# One Nanobody, One Arginine-Rich Groove: A Mutation-by-Mutation Reading

Our target is a universal stress protein from Achromobacter, and the site poses a mixed chemical problem. On one side lies a strand, S88 to E92, whose backbone can pair with an incoming strand and whose side chains are partly greasy: A89, L90, F91. On the other side lie helices studded with positive charge: R61, R65, R73 and R80, with V69 and L72 between them. A binder has to satisfy backbone, grease and arginines at once.

The structures and the outcomes I describe are all computed; the binding calls express how good an interface is predicted to be, and no experiment stands behind them.

The target sequence: MSLYRRILIPIDGSQTAELGLDEAMRLAVCNGARIRLICVVGELPLSSRIGADCYSPKEVRMLSRELGVQVLRNAARRVRARCIPVDSALFEAGEQSFEERVAQEADAWGADLIVMGARGGGRL

The binder is a nanobody, which reaches its target through three loops, CDR1 to CDR3. I number residues sequentially along each chain.

The starting nanobody: QVQLQESGGGTVQPGGSLKLSCSAAPESFSSFVIMGWFRQAPGQEREFVAGINLISGSTYYADSVKGRFTISRDNAMNAVYLQMNSVKAEDTAVYYCAASFQVEESTDPRDYAYWGQGTQVTVSS

Co-folded model of the target and the binder:
Amino acid sequence: MSLYRRILIPIDGSQTAELGLDEAMRLAVCNGARIRLICVVGELPLSSRIGADCYSPKEVRMLSRELGVQVLRNAARRVRARCIPVDSALFEAGEQSFEERVAQEADAWGADLIVMGARGGGRL
Amino acid sequence: QVQLQESGGGTVQPGGSLKLSCSAAPESFSSFVIMGWFRQAPGQEREFVAGINLISGSTYYADSVKGRFTISRDNAMNAVYLQMNSVKAEDTAVYYCAASFQVEESTDPRDYAYWGQGTQVTVSS
């Protein structure tokens, strides 16, 4: 069994991400690990039905960042309730792919595991 | 590479005022979540001065500067400011701007990933 001490998990508020968070928390308890939550904020999914016609790109970006903070705070609350050390970071979609951004943050933070959902857990 | 640039340092008399500025490229500034000011006097460790959350607008201060210093932002100028009023001799230090993508507000310099080069503030009569 591998011992993981620094677990990074991208979250977005989806059911898949929540299942990944549950797995990360189980691993963190078993390994005495800490968790970093990240959210990579996209601009368009929130605007698809109502927002796009009513909001400027700047407003959509602002709302998306506020949503990302809420998603991170809610997830961090769940992790802290398990007495697991946690912090979180918010990133823009930018020119990089989601996977490139996640890998970049994993390297910068020193992650030894990335958990991407119930089926997406993996070793670095 | 992300770069933060401080300006506005200089010499000021006790009881006087000074305004520091910190700027970044628009794409970097618009992506930061927390920014803050730290300072370091000779022979001392870098200490927190003031912080701001760029999403919520919340501000927070070290006890030693509360009521005298004000941190603010100008999104149009992609800048954060530190208004220093009623300055004291103990405010003499190099002042550093710092930034992070971290969501949690923090007074710990280890939680800030990006730093400026520093600007000297000297309080002297």
């Amino acid at each position: 069994m591998s011992l993981y001490r620094r677990i990074l998990i991208p979250i977005d508020g989806s059911q898949t991400a929540e299942l990944g968070l549950d797995e990360a928390m189980r691993l963190a308890v078993c390994n005495g690990a800490r968790i970093r939550l990240i959210c990579v904020v996209g601009e368009l999914p929130l605007s698809s039905r109502i927002g796009a016609d009513c909001y400027s790109p700047k407003e959509v970006r602002m709302l998306s960042r506020e949503l990302g903070v809420q998603v991170l705070r809610n997830a961090a609350r769940r992790v802290r309730a398990r007495c697991i050390p946690v912090d979180s970071a918010l990133f823009e979609a930018g020119e990089q792919s989601f996977e490139e951004r996640v890998a970049q943050e994993a390297d910068a933070w020193g992650a030894d595991l990335i958990v991407m959902g119930a089926r997406g857990g993996g070793r670095l | 590479q992300v770069q933060l640039q401080e300006s506005g340092g200089g010499t000021v008399q006790p009881g006087g005022s000074l305004k520091l500025s910190c700027s970044a490229a628009p794409e970097s500034f618009s992506s930061f979540v927390i920014m803050g000011w730290f300072r370091q006097a000779p022979g001392q460790e870098r200490e927190f001065v003031a912080g701001i959350n760029l999403i919520s607008g919340s501000t927070y201060y070290a006890d030693s500067v509360k009521g005298r210093f004000t941190i603010s932002r100008d999104n149009a100028m992609n800048a954060v400011y530190l208004q220093m009023n009623s300055v004291k001799a103990e405010d003499t230090a190099v002042y550093y701007c710092a930034a992070s993508f971290q969501v949690e507000e923090s007074t710990d310099p280890r939680d800030y990933a990006y730093w400026g080069q520093g600007t000297q503030v000297t309080v002297s009569s």

In the starting model, CDR3 lies along the target strand: the backbones of F101 and V103 pair with those of L90 and S88, F101 packs against F91, and V103 packs against A89. Next to them, E104 hydrogen-bonds to S88. In CDR1, S30, S31 and F32 offer backbone hydrogen bonds to R61 and R65, while V33 rests on L90. In CDR2, I55 covers R65, E66 and V69. This is our first running best, and each mutant is one mutation made on the running best of its moment.

## 1. Mutant V103->E

V103->E and its consequence for complex formation with the target: a large predicted loss. The running best stays as it is. V103, in CDR3, packs on the target's A89 while its backbone pairs with S88. With glutamate there, the model no longer settles on a trustworthy placement, so there are no new contacts to read. The likely reason is that a charged side chain is a poor replacement for a greasy one beside A89.

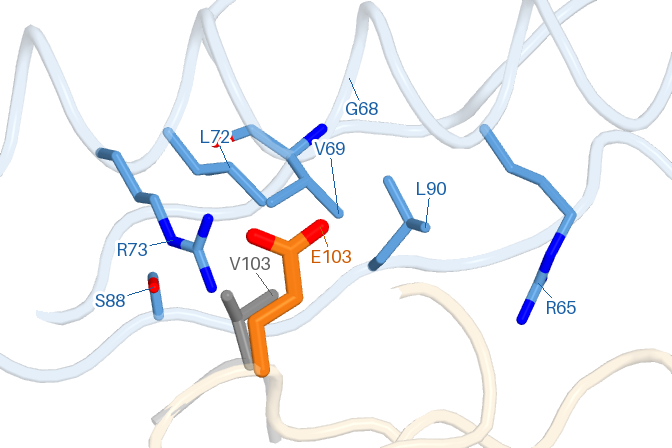
Close-up of V103->E laid onto the earlier design's pose, old side chain gray, new one orange, and target residues blue, including L72, R73, S88 and L90. Throughout, dashed lines are the polar contacts of just the one model drawn; the text goes by what most predictions agree on, which may be fewer bonds.

## 2. Mutant F32->I

The predicted binding outcome for F32->I, with the running best as the point of comparison, is a large loss, and F32 is kept. This CDR1 residue touches the target through its backbone, which hydrogen-bonds to R65. Isoleucine has a backbone too, yet the complex is no longer placed with confidence. The listed contacts don't explain why the side chain matters; perhaps the aromatic ring supports the loop from within.

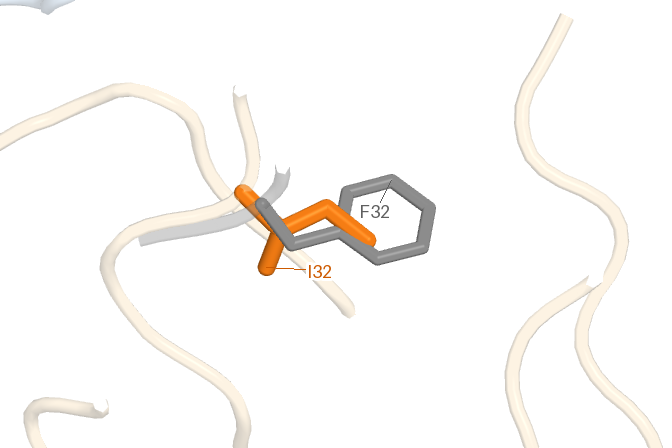
Close-up of F32->I in CDR1, with no target residue near enough to be drawn.

## 3. Mutant F101->L

Binding of the target by this binder after F101->L is predicted to deteriorate badly, so F101 remains. In the running best, F101 pairs backbone to backbone with the target's L90 and packs on F91. Leucine is greasy as well, but the model loses its confident placement. My inference is that leucine's lack of an aromatic ring hurts next to F91.

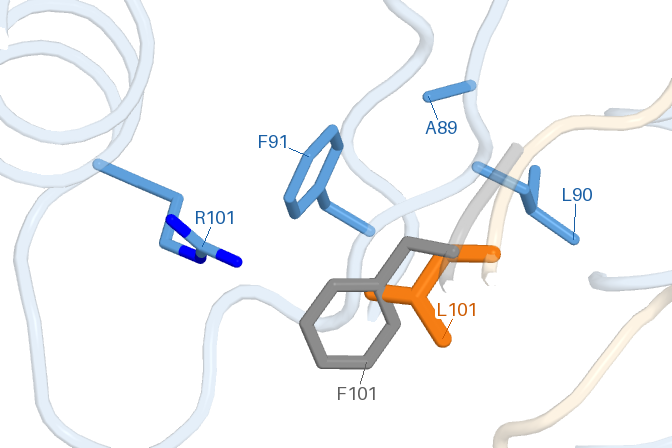
Close-up of F101->L beside target residues A89, L90, F91 and R101.

## 4. Mutant E104->D

E104->D and its consequence for complex formation with the target: no real difference, as predicted. The running best is not replaced. E104 sits near the end of the CDR3 contact, packing on D87 and S88 and hydrogen-bonding to S88. Aspartate, one carbon shorter, gives those contacts up and forms a salt bridge with R80 instead. Both side chains are negative, which may be why one set of contacts can stand in for the other.

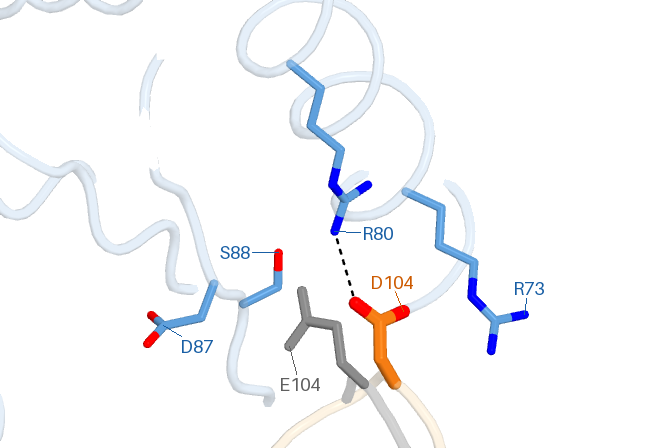
Close-up of E104->D beside target residues R73, R80, D87 and S88.

## 5. Mutant V103->S

The binding outcome for V103->S, with the running best as the point of comparison, is a large loss by prediction. Valine stays. We are back at the residue that pairs with S88 and packs on A89. Serine is small and uncharged, yet again no reliable placement emerges. Set beside the glutamate mutant, this suggests that the position needs a greasy side chain, and that avoiding charge is not enough.

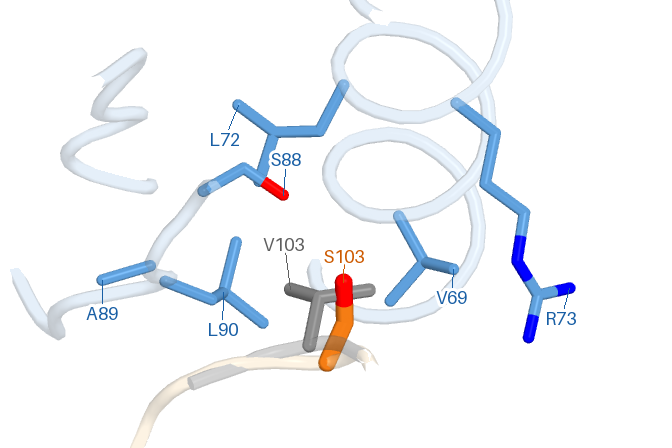
Close-up of V103->S laid onto the earlier design's pose, near target residues V69, L72, S88, A89 and L90.

## 6. Mutant F101->W

Binding of the target by this binder after F101->W is expected to be far poorer, and F101 is retained. Tryptophan keeps an aromatic ring where phenylalanine pairs with L90 and packs on F91, but the model cannot place the complex with confidence. Size is the plausible culprit: tryptophan is considerably bulkier. An aromatic ring alone, then, does not secure this position.

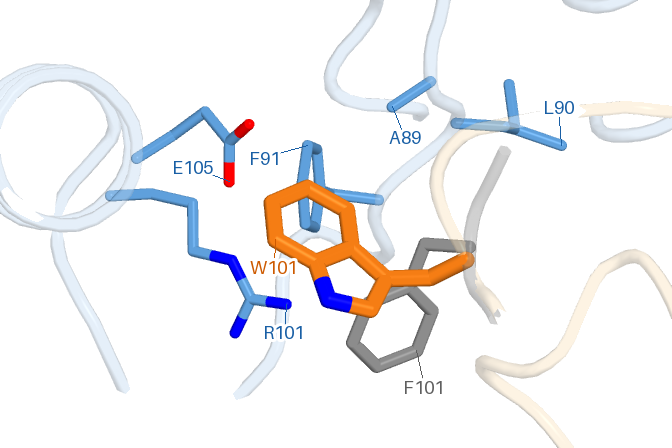
Close-up of F101->W laid onto the earlier design's pose, beside target residues A89, L90, F91, R101 and E105.

## 7. Mutant F101->H

F101->H and its consequence for complex formation with the target: a predicted gain. H101 enters the running best, and what follows builds on it. Histidine keeps the backbone pairing with L90 and the packing on F91, and its side chain adds a hydrogen bond to the backbone of L90. Elsewhere, I55 loses its packing on V69. A compact aromatic ring that is also polar probably suits a spot offering both F91 and exposed backbone.

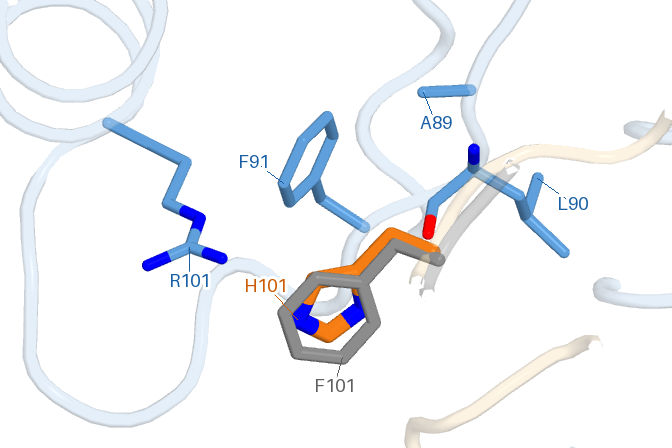
Close-up of F101->H beside target residues A89, L90, F91 and R101.

## 8. Mutant E104->P

The predicted binding outcome for E104->P, with the running best as the point of comparison, is a loss. Glutamate stays. With H101 in place, E104 makes only light contact with R80, D87 and S88. Proline keeps just a slight touch on S88, while its neighbor V103 gains packing on L72. That extra grease does not rescue the mutant. Proline carries no negative charge to offer the nearby arginines, which may be what costs it.

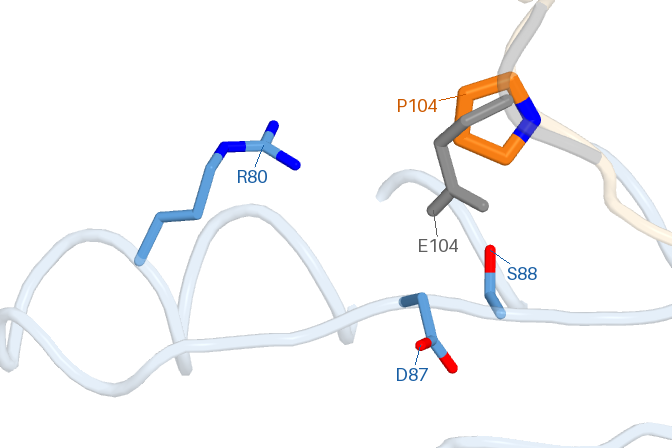
Close-up of E104->P beside target residues R80, D87 and S88.

## 9. Mutant E104->Q

Binding of the target by this binder after E104->Q is predicted to deteriorate, so the running best holds. Glutamine is almost the same size and shape as glutamate but neutral, which makes this a fairly clean test of charge. Only a light contact with R80 remains. The inference is that the negative charge itself is useful here, even when the model shows no firm salt bridge.

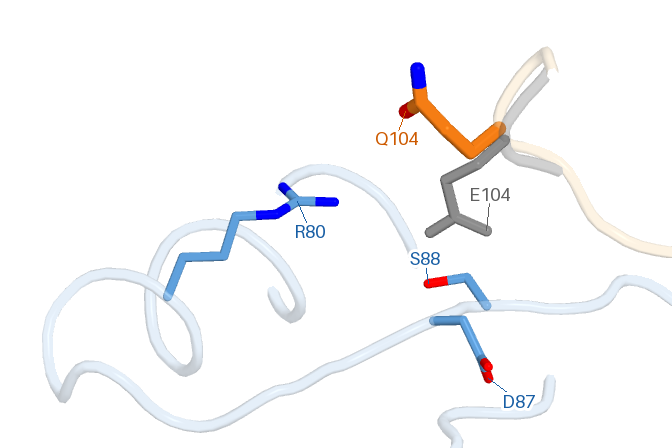
Close-up of E104->Q beside target residues R80, D87 and S88.

## 10. Mutant S30->Y

S30->Y and its consequence for complex formation with the target: no clear difference in the prediction, and S30 is kept. This CDR1 serine hydrogen-bonds through its backbone to R61 and R65, and through its side chain to R61. Tyrosine keeps only the backbone bond to R65. Meanwhile I55 regains its packing on V69. Those changes may offset each other, though the contacts can't prove it.

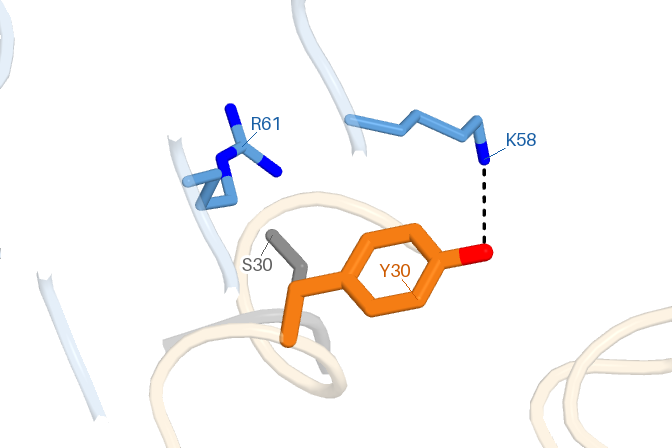
Close-up of S30->Y beside target residues K58 and R61.

## 11. Mutant S31->R

The binding outcome for S31->R, with the running best as the point of comparison, is a predicted loss, and serine remains. S31 lightly touches R61, R65, L90 and E92. Arginine packs on E92 and forms a salt bridge with it, which looks attractive on paper. But it also brings positive charge close to R61 and R65, and that repulsion is a reasonable suspect. A new salt bridge does not guarantee a better interface.

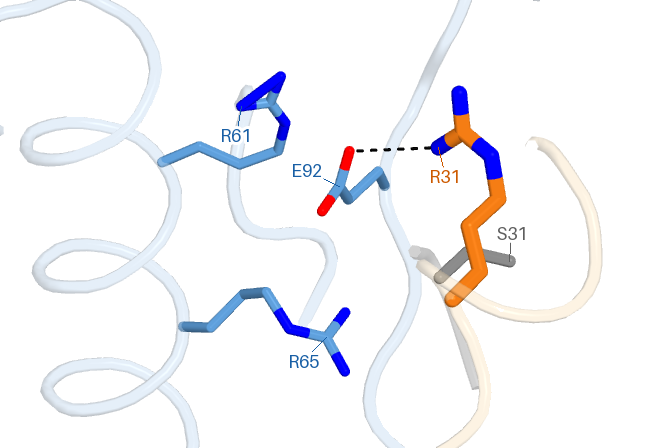
Close-up of S31->R beside target residues R61, R65 and E92.

## 12. Mutant I55->P

Binding of the target by this binder after I55->P is predicted to become much worse. Isoleucine stays in the running best. This CDR2 residue packs on R65 and E66, covering the carbon-rich parts of their side chains. Proline manages only light contact with R65 and V69. It is smaller and less able to fill the space, which fits the lost packing.

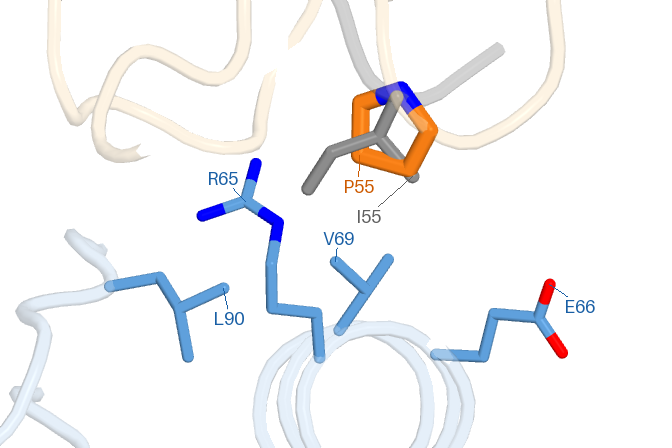
Close-up of I55->P beside target residues R65, E66, V69 and L90.

## 13. Mutant E104->K

E104->K and its consequence for complex formation with the target: a loss, according to the model. E104 is kept again. Lysine reverses the charge, and the light contacts with R80, D87 and S88 give way to nothing steady. Positive charge near R80 should be unwelcome, consistent with what the neutral glutamine suggested.

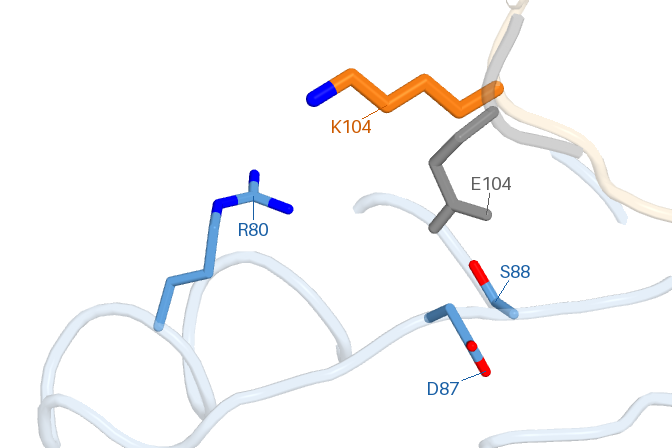
Close-up of E104->K beside target residues R80, D87 and S88.

## 14. Mutant V33->E

The predicted binding outcome for V33->E, with the running best as the point of comparison, is a large loss, and V33 stays. This CDR1 valine packs on the target's L90. Glutamate leaves the model without a confident placement. One might hope for attraction to nearby R65, but a charge set against greasy L90 is probably the greater cost.

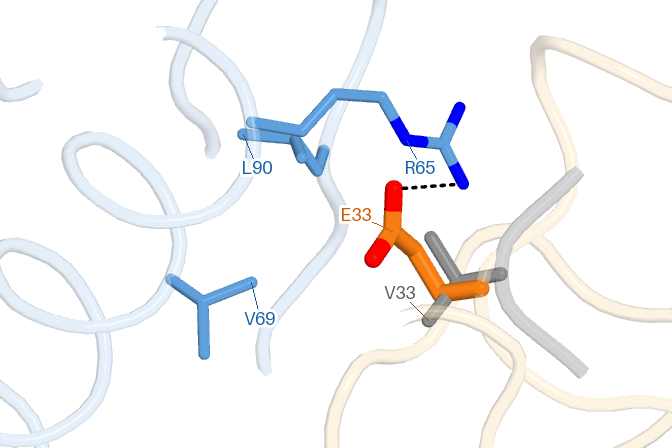
Close-up of V33->E beside target residues R65, V69 and L90.

## 15. Mutant H101->R

Binding of the target by this binder after H101->R is predicted to collapse, so histidine is retained. H101 pairs with L90, adds its side-chain hydrogen bond there, and packs on F91. Arginine is polar too, but it is long, charged and not aromatic, and no dependable placement survives. Polarity without a ring seems insufficient beside F91.

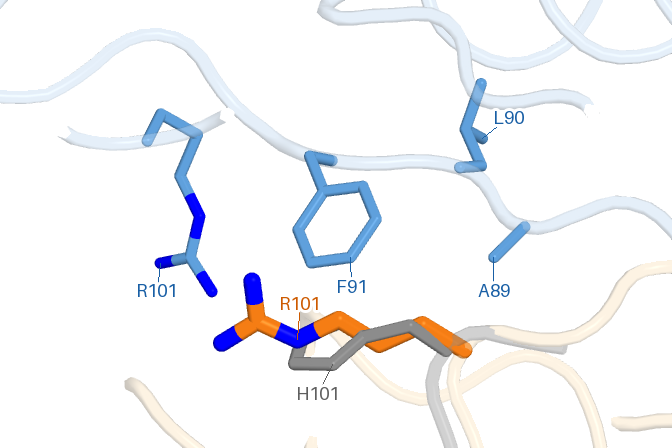
Close-up of H101->R beside target residues A89, L90, F91 and R101.

## 16. Mutant Q102->N

Q102->N and its consequence for complex formation with the target: a predicted gain, and N102 joins H101 in the running best. Q102 only grazes D87, S88 and A89. The shorter asparagine hydrogen-bonds to R36, and next door E104 now forms a salt bridge with R73. Both contacts answer arginines, a sensible match for this site, but we cannot say which matters more.

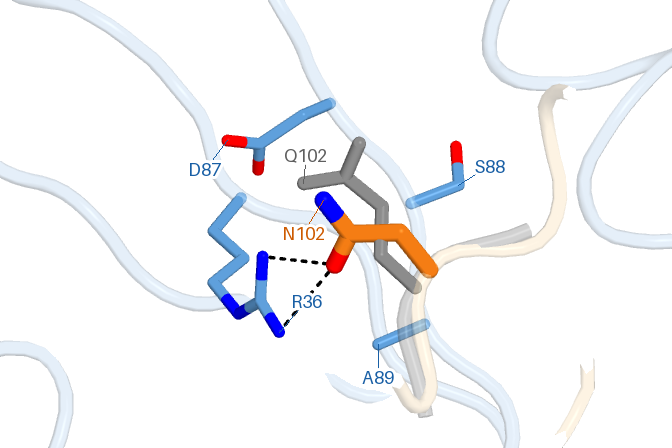
Close-up of Q102->N beside target residues R36, D87, S88 and A89.

## 17. Mutant H101->Y

The binding outcome for H101->Y, with the running best as the point of comparison, is a large predicted loss. Histidine stays. Tyrosine preserves the backbone pairing with L90 and the packing on F91, but not the side-chain hydrogen bond to L90's backbone. That missing bond, or tyrosine's greater bulk, may be responsible; the contacts alone hardly account for so large a drop.

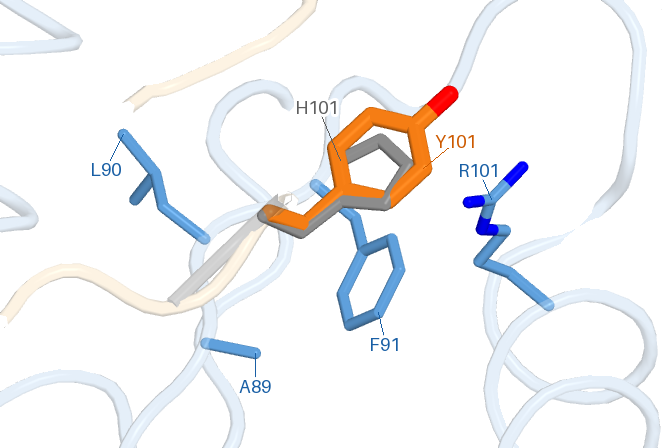
Close-up of H101->Y beside target residues A89, L90, F91 and R101.

## What this target wants from a binder

The overall best is the starting nanobody with F101->H and Q102->N, predicted to be far better than the start.

Its sequence: QVQLQESGGGTVQPGGSLKLSCSAAPESFSSFVIMGWFRQAPGQEREFVAGINLISGSTYYADSVKGRFTISRDNAMNAVYLQMNSVKAEDTAVYYCAASHNVEESTDPRDYAYWGQGTQVTVSS

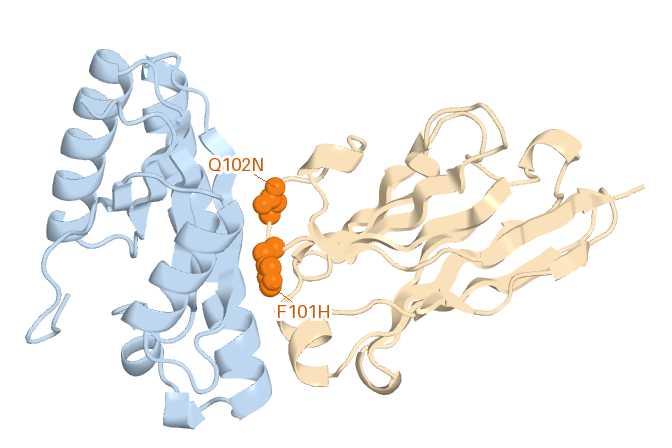
The whole final complex, target pale blue and binder pale orange, with the side chains that differ from the start as orange spheres.

The predictions favor a CDR3 that pairs with the target strand and presents a different chemistry at each step. Position 101 wants a compact, polar aromatic: histidine surpasses phenylalanine, while leucine, tryptophan, arginine and tyrosine all fail badly. Position 102 favors asparagine over glutamine, within reach of R36. Position 103 wants grease; neither glutamate nor serine replaces valine. Position 104 wants negative charge facing R73 and R80: aspartate matched glutamate before H101 arrived, whereas proline, glutamine and lysine all lose ground after it.

Around that core, keep V33 greasy against L90 and I55 broad enough to cover R65 and E66. Keep F32, though its contacts don't tell us why. Position 30 tolerates serine or tyrosine, and position 31 is better left as serine than given an arginine. Above all, avoid placing charge against the greasy patches or adding positive charge near the target's arginines.